The target was the thioredoxin domain-containing protein from Pyrodictiaceae.

Target sequence: MPFKPSTIQEFENMLKKKRVVLALYYREGERHSTYIRELAESLKLNIEPSIPILLVDVSRLEEVRDKYGVTSVPRLQLFLDGNVVWEQLGVLGTISADKEAIRFGIRESLRKQGYTLKDLGIRVYF

Starting binder sequence: MSEEERRERDRLLKEAKELGLDADEFARKAFKKIEKQGITSQEGIFEALIAALEAFIKKKRAQ

Here is the predicted structure of the unmutated complex.
């Protein structure tokens, strides 16, 4: 199960433990909440432990929502050294399609920052 | 990308699926093309996806 921070402190502590972190944002009780949790569980097999997944219910973590500009859900954010370097608004709606978008987003956003996954010592399995 | 743009993408995606789009094949082909064309900005990726969805819909409606 992906990590679900209980506080903004736990959220931000995870951003410090690993250079690259992926956050998935949802709101409990909305139609996409089940899908986002399913996507997060499936993504574990592809990117953890090298890229930790943070699963965030914005109705419980309003401080994270506000600080990181999460004005809508579902939403994904990729962090490099605590800074958002890639963001996806919404989802394509199938696990395979969203994994393709995420694979591209991870690779290209890090490349834009001057890194390959190899440079960062990260191994992923898409 | 704005919320209006996201809603437009979702609308086009729904319409394309109703016309028989395979979302997995679509995503694979679209991101391969985006990578080949050197598109790396979020806005450029969005515009490429919209264009691909519109092309699929136009082609299907012409058949």
């Amino acid at each position: 199960m992906p990590f679900k921070p209980s506080t903004i402190q736990e959220f931000e502590n995870m951003l410090k433990k690993k250079r690259v972190v992926l956050a998935l944002y949802y709101r409990e009780g909305e139609r996409h909440s089940t899908y986002i949790r399913e996507l997060a569980e499936s993504l574990k097999l592809n990117i953890e432990p090298s890229i930790p997944i943070l699963l965030v219910d914005v109705s419980r973590l309003e401080e994270v929502r506000d600080k990181y500009g999460v004005t809508s859900v579902p939403r994904l954010q990729l962090f490099l050294d605590g800074n958002v370097v890639w963001e996806q608004l919404g989802v394509l709606g199938t696990i395979s399609a969203d994994k393709e978008a995420i694979r591209f987003g991870i690779r290209e956003s890090l490349r834009k920052q001057g890194y390959t996954l190899k440079d960062l010592g990260i191994r992923v399995y898409f | 990308m704005s919320e209006e743009e996201r809603r437009e993408r979702d609308r086009l995606l729904k319409e394309a699926k109703e016309l028989g789009l395979d979302a997995d094949e679509f995503a694979r082909k679209a991101f391969k093309k985006i990578e080949k064309q050197g598109i790396t900005s979020q806005e450029g990726i969005f515009e490429a996806l919209i264009a691909a969805l519109e092309a699929f819909i136009k082609k299907k409606r012409a058949q």

All structures and outcomes were computed rather than measured, with each effect judged by comparing predicted interfaces.

In round 1, p.Ala27His ranked lower than the starting design. Ala27, in the binder's second helix, had rested against target Ala97, whereas the histidine variant could not be placed reliably on the target. Two alanines allow helices to approach closely, and an imidazole ring was probably too bulky for the space.

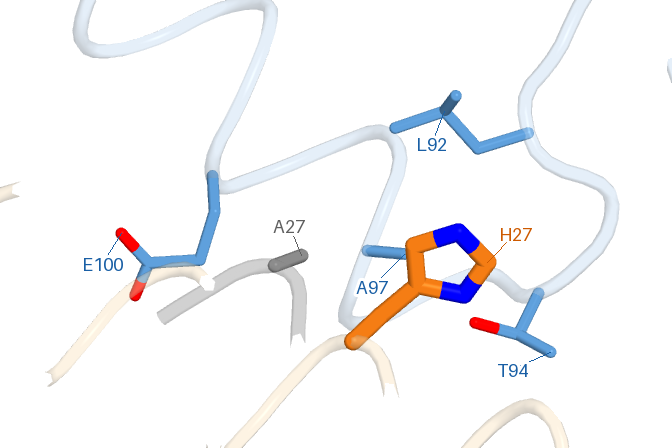
Close-up of p.Ala27His with target Leu92, Thr94, Ala97 and Glu100, showing the old side chain in gray, the new one in orange and target residues in blue. Throughout, dashed lines are the polar contacts of just the one model drawn; the text goes by what most predictions agree on, which may be fewer bonds.

Round 2 tested p.Phe31Lys, which ranked far worse. One turn further along the same helix, Phe31 had lain against Glu100, Ala101 and Phe104 of a target helix. With lysine, no dependable binding arrangement emerged. A flexible, charged chain presumably could not replace the ring's broad nonpolar face, even with a glutamate nearby.

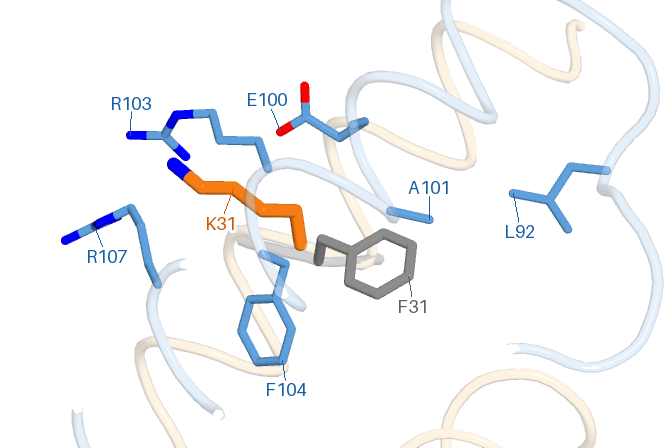
Close-up of p.Phe31Lys, laid onto the earlier design's pose, with target Glu100, Ala101 and Phe104.

The mutation in round 3, p.Leu13Val, was inferior by the score. Leu13, in the binder's first helix, had made a hydrophobic contact with Leu92 in a target loop, and the variant's position was uncertain. Valine is shorter and less favorable in helices, and either property may have mattered.

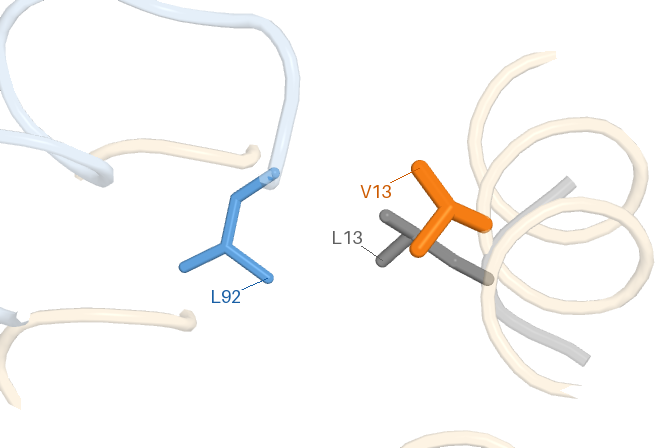
Close-up of p.Leu13Val with target Leu92.

In round 4, p.Glu3Tyr was predicted to bind more weakly. Glu3, near the start of the first helix, had formed a hydrogen bond with target Ser72. The tyrosine variant found no convincing pose, perhaps because its large ring could not put a polar group where the carboxylate had been.

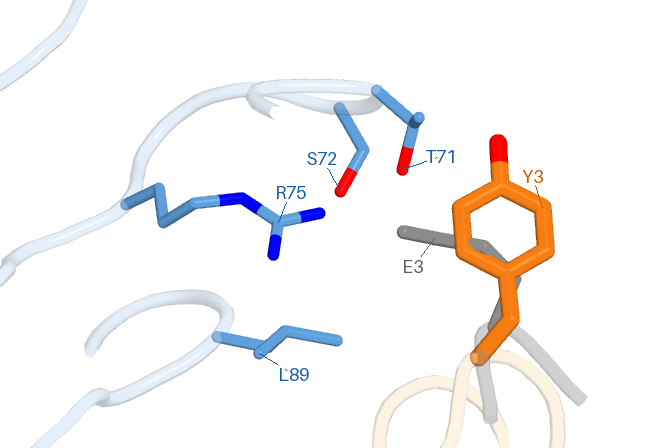
Close-up of p.Glu3Tyr with target Thr71, Ser72, Arg75 and Leu89.

Round 5 introduced p.Asp10Phe, and the design ranked worse. Asp10, also in the first helix, had no consistent contact with the target, and the variant could not be positioned with confidence. With no interaction at this position to lose, the contacts did not explain the result.

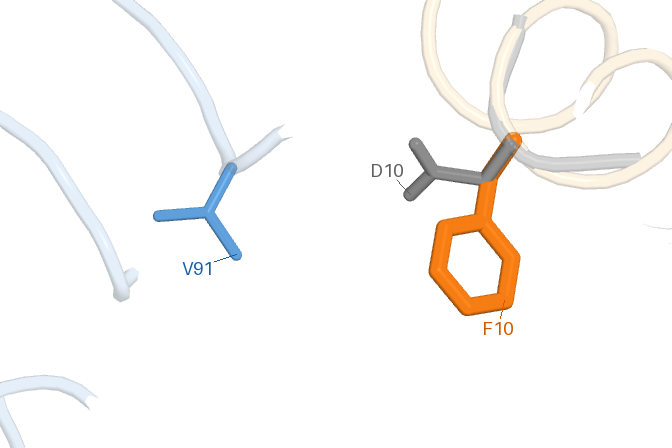
Close-up of p.Asp10Phe, laid onto the earlier design's pose, with target Val91.

In round 6, p.Gln42Leu was predicted to be damaging. Gln42, in the binder's third helix, had leaned on Glu87 in a target strand and hydrogen-bonded to its backbone. The variant lacked a trustworthy pose. Leucine is similar in size but has no amide, which suggested that the polar interaction mattered.

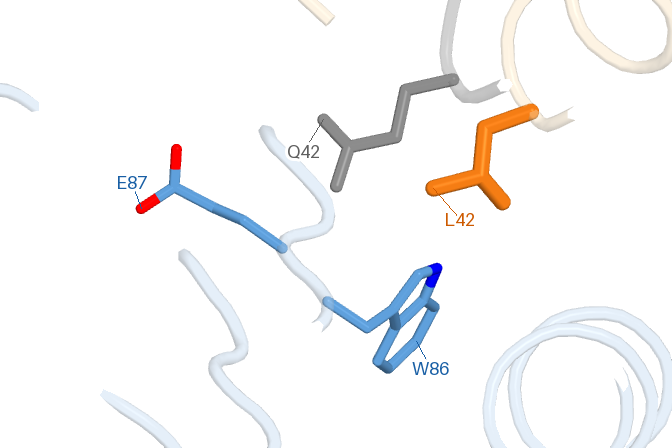
Close-up of p.Gln42Leu with target Trp86 and Glu87.

Round 7 brought p.Phe31Leu, which was far inferior by the score. In place of the ring's contacts with target Glu100, Ala101 and Phe104, there was no well-defined interface. Leucine kept the position nonpolar, so hydrophobicity alone was apparently insufficient without phenylalanine's size or flat shape.

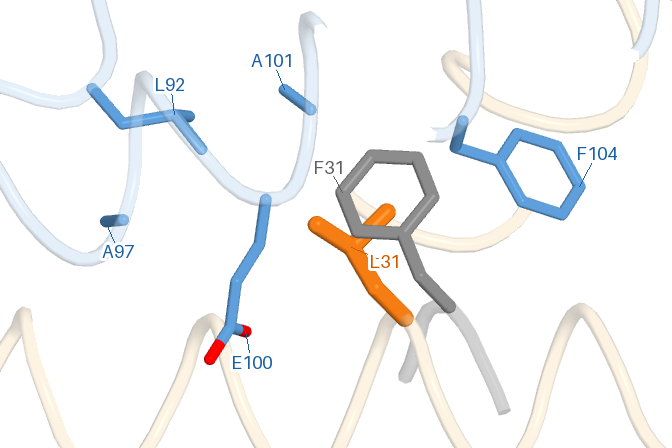
Close-up of p.Phe31Leu with target Leu92, Ala97, Glu100, Ala101 and Phe104.

Round 8 combined p.Ala23Asp/p.Phe46Val, which ranked higher and replaced the starting design as the current lead. In the second helix, Ala23 had only grazed target Thr94 and Ala97, whereas Asp23 settled against Thr94. In the third, Phe46 had made no lasting target contact, and Val46 just brushed target Leu92.

The binder also shifted on the target. Its Met1 and Arg6 stopped packing against target Leu89, and Arg9 lost its hydrogen bond to that residue's backbone. In exchange, binder Arg9 met target Leu92, Leu13 met Thr94, and Asp24 formed a hydrogen bond with Ser96. Aspartate plausibly suited the polar neighborhood of Thr94, and the smaller valine may have allowed the shift, but neither mutation could be credited separately.

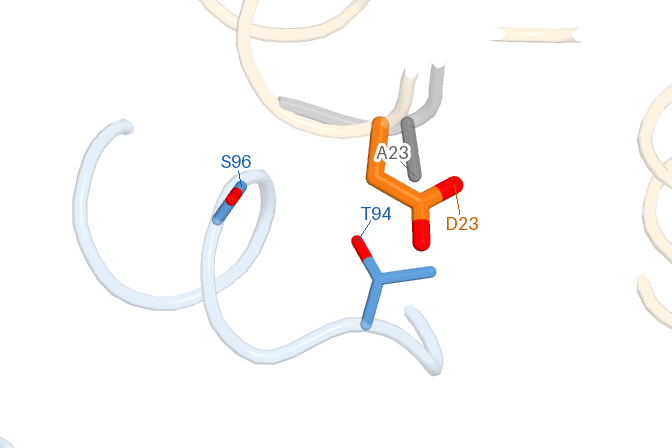
Close-up of p.Ala23Asp, with the old binder laid onto the new pose, showing target Thr94 and Ser96.

In round 9, p.Met1Tyr/p.Ile39Phe ranked far below the current lead. Met1, at the binder's amino terminus, had lightly touched target Leu89 and Val91, while Ile39, in the loop between the second and third helices, had skimmed target Phe104. The variant had no reliable pose. Such marginal contacts did not account for so large a drop, and the two mutations could not be disentangled.

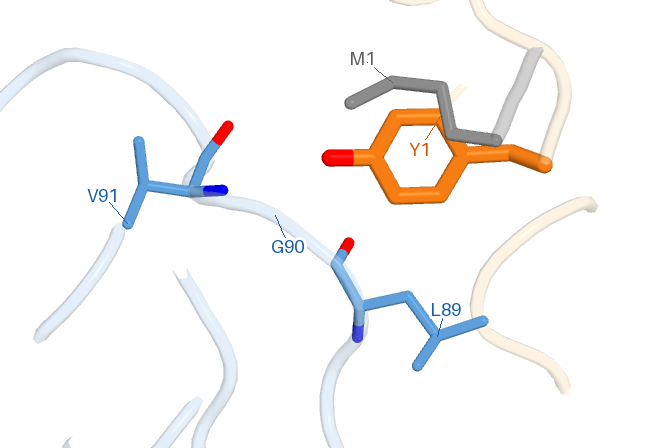
Close-up of p.Met1Tyr, laid onto the earlier design's pose, with target Leu89, Gly90 and Val91.

Round 10 tested p.Gln42Arg, which was predicted to bind much more weakly. In the current lead, Gln42 lay along target Gln88 and Leu89 and hydrogen-bonded to the Leu89 backbone. With arginine, the binder's placement became uncertain. Arginine can also donate hydrogen bonds, but its length and charge probably fitted this strand less well than a neutral amide.

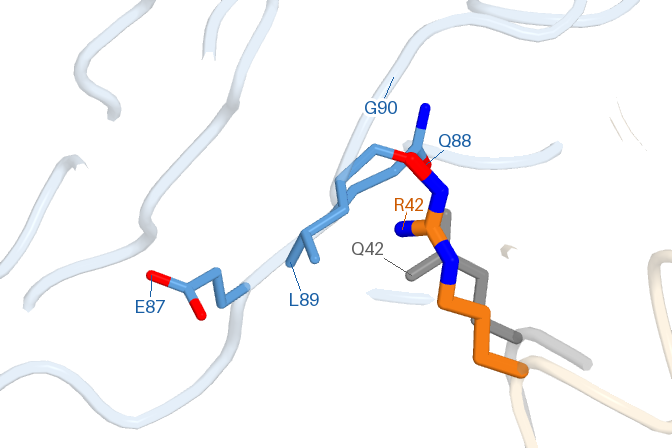
Close-up of p.Gln42Arg with target Glu87, Gln88, Leu89 and Gly90.

In round 11, p.Gln42Leu, now made in the current lead, ranked far lower. The glutamine's contacts with target Gln88 and Leu89 gave way to a poorly defined complex. Leucine cannot satisfy a backbone polar group, and its results in both backgrounds suggested that nonpolar packing could not stand in for the hydrogen bond.

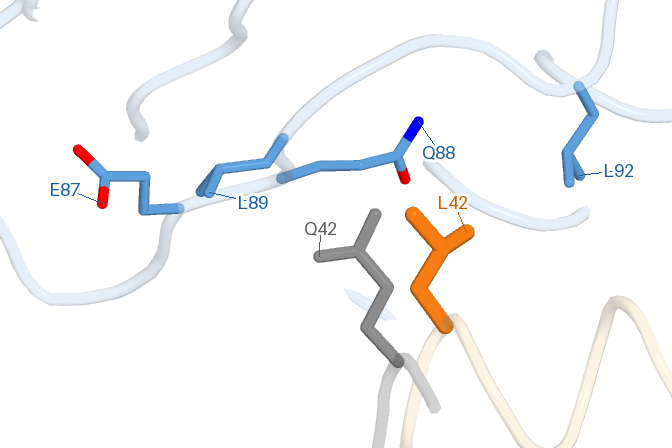
Close-up of p.Gln42Leu with target Glu87, Gln88, Leu89 and Leu92.

The mutation in round 12, p.Phe31Asn, was predicted to be severely damaging. Since the shift, binder Phe31 had nestled among target Leu92, Glu100 and Ala101. No credible pose was found with asparagine, whose short, polar side chain likely left this largely nonpolar patch uncovered.

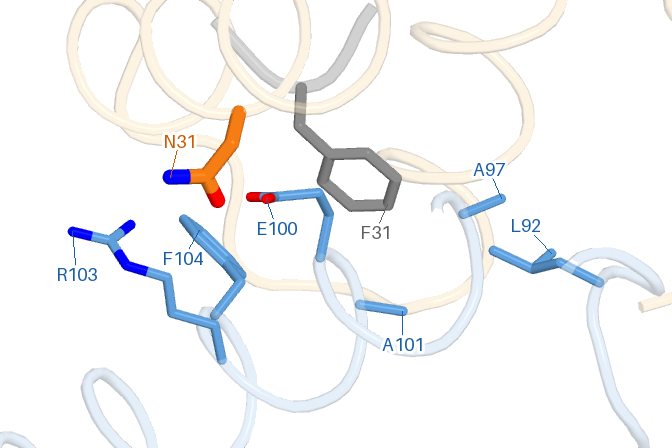
Close-up of p.Phe31Asn with target Leu92, Ala97, Glu100, Ala101 and Phe104.

Round 13 introduced p.Phe31Trp, which ranked far worse. Tryptophan kept the contacts with target Leu92, Glu100 and Ala101 and also reached Ala97 and Phe104, so lost contacts were not the explanation. The larger indole may have fitted awkwardly between the helices. Touching more of the target did not by itself improve the design.

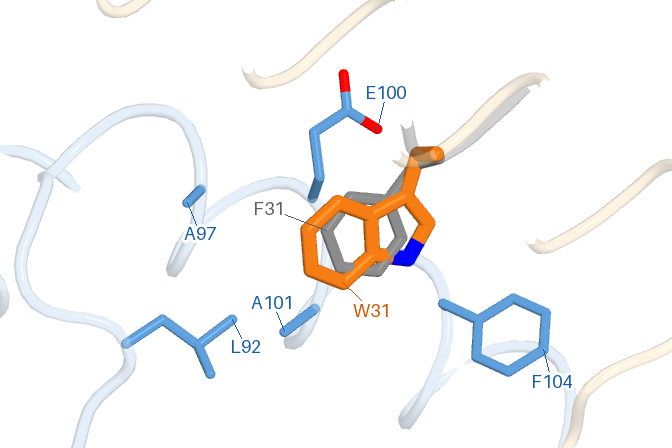
Close-up of p.Phe31Trp with target Leu92, Ala97, Glu100, Ala101 and Phe104.

In round 14, p.Thr40Val was inferior to the current lead by the score. Thr40, in the loop before the binder's third helix, had made glancing contact with target Phe104 and Glu108, and valine did the same. The contacts therefore offered no explanation, although exchanging a hydroxyl for a methyl group may have cost favorable interactions with water or within the loop.

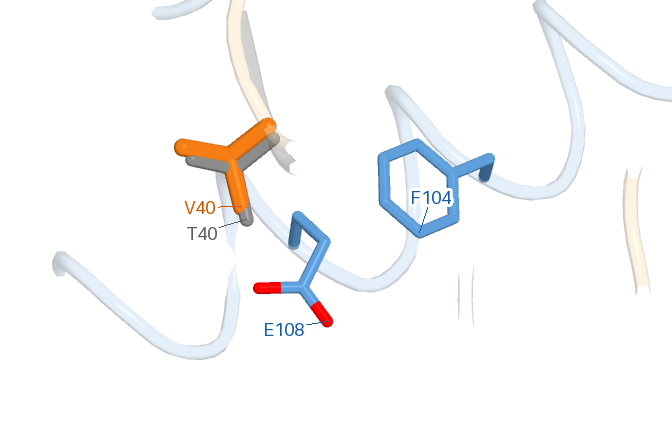
Close-up of p.Thr40Val with target Phe104 and Glu108.

With p.Phe31Gly in round 15, the design was predicted to bind far more weakly. The side chain that had covered target Leu92, Glu100 and Ala101 was removed altogether, and the binder had no clear placement. Glycine probably left a gap at the interface and may also have loosened the second helix.

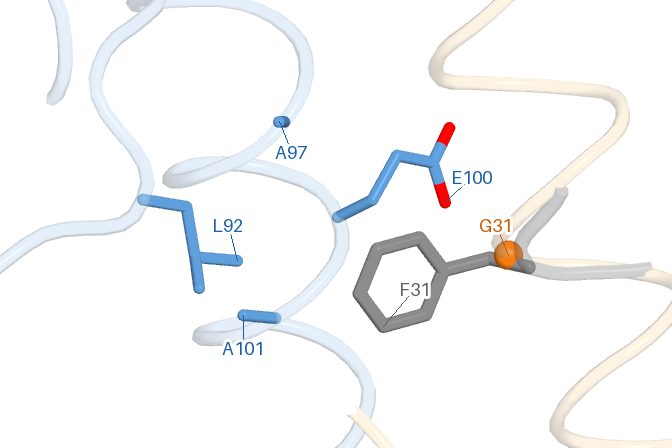
Close-up of p.Phe31Gly, laid onto the earlier design's pose, with target Leu92, Ala97, Glu100 and Ala101.

Round 16 paired p.Ile39Ala/p.Gln42Ile, and the variant ranked much lower. Binder Ile39 had only brushed target Phe104, whereas Gln42 had bonded to the Leu89 backbone and lain against Gln88 and Leu89. The new complex could not be modelled with confidence. Loss of the amide was consistent with the other results at position 42, but the loop mutation may have contributed too.

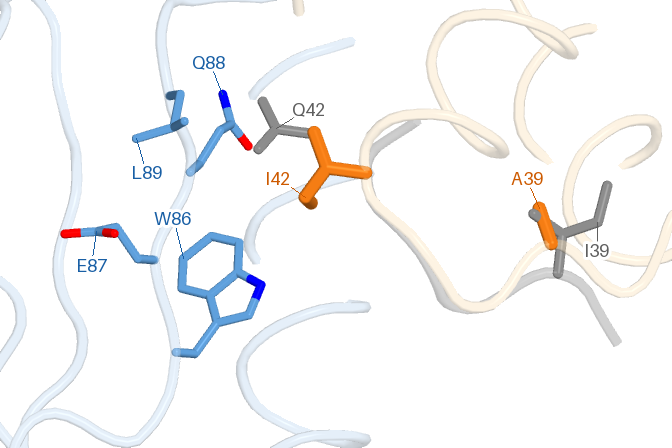
Close-up of p.Ile39Ala/p.Gln42Ile, laid onto the earlier design's pose, with target Trp86, Glu87, Gln88 and Leu89.

In round 17, p.Leu49Phe was far superior by the score and was carried forward as the current lead. Leu49, in the binder's third helix, had contacted target Leu92. Phenylalanine kept that contact and extended to Ala97, probably filling nonpolar space between the target's loop and helix. Elsewhere, binder Asp23 gained hydrogen bonds to target Thr94 and to both the side chain and backbone of Ser96, while binder Leu13 parted from Thr94.

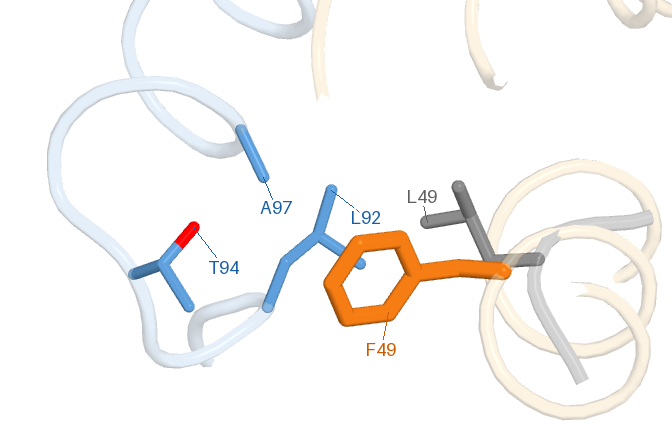
Close-up of p.Leu49Phe with target Leu92, Thr94 and Ala97.

Round 18 tested p.Leu21Val, which ranked better and became the current lead. Position 21, in the loop between the binder's first two helices, had no persistent target contact with either side chain. Binder Asp23 even lost its new hydrogen bonds to target Thr94 and Ser96, so those were apparently not essential. The contacts did not explain the gain, which may have arisen within the binder.

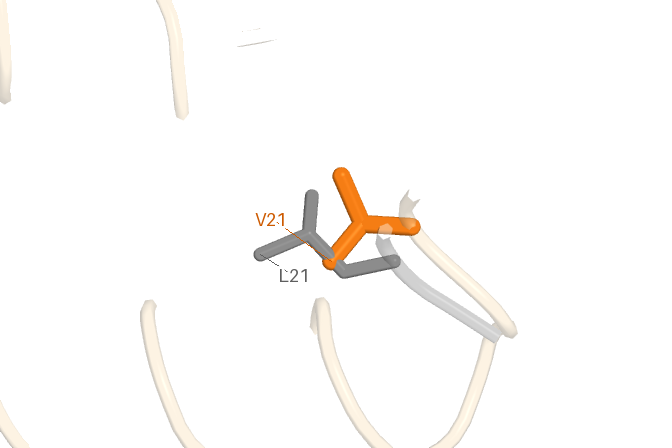
Close-up of p.Leu21Val, with no target residue near enough to be drawn.

The best design overall carried p.Leu21Val/p.Ala23Asp/p.Phe46Val/p.Leu49Phe. It ranked far higher than the starting design, and its interface was predicted with confidence.

Final binder sequence: MSEEERRERDRLLKEAKELGVDDDEFARKAFKKIEKQGITSQEGIVEAFIAALEAFIKKKRAQ

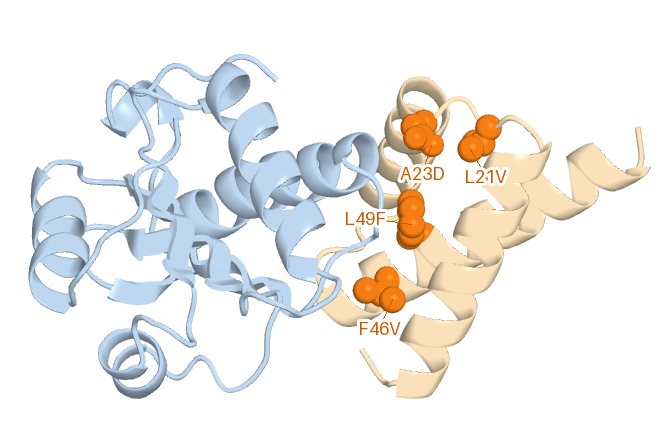
The whole final complex, with the target in pale blue, the binder in pale orange and the side chains that differ from the start as orange spheres.

The predictions favored a binder that closely covered target Leu92 and the neighboring helix face of Ala97, Glu100, Ala101 and Phe104. Phenylalanine suited binder positions 31 and 49, where both rings met Leu92. At position 31, every alternative tried, whether smaller, larger, polar or charged, ranked far lower. The small Ala27 was preferred to histidine opposite target Ala97, while binder Glu35 and Ile45 lay against Phe104, though neither was varied.

Around this core, the predictions favored glutamine at binder position 42, where a neutral amide could bond to the backbone of the target strand, and leucine over valine at position 13, beside the target loop. In the best design, binder Arg9 bonded to the backbone of target Val91, Asp24 bonded to Ser96, and Asp23 rested on Thr94. Valine was preferred to leucine at position 21 and threonine to valine at position 40, for reasons the contacts did not reveal.

The changes to avoid, by these predictions, were replacing binder Phe31 or Gln42, crowding position 27, and placing aromatic rings at peripheral positions such as 3 and 10. Added bulk was favored at position 49, where it extended an existing hydrophobic contact onto adjacent nonpolar surface.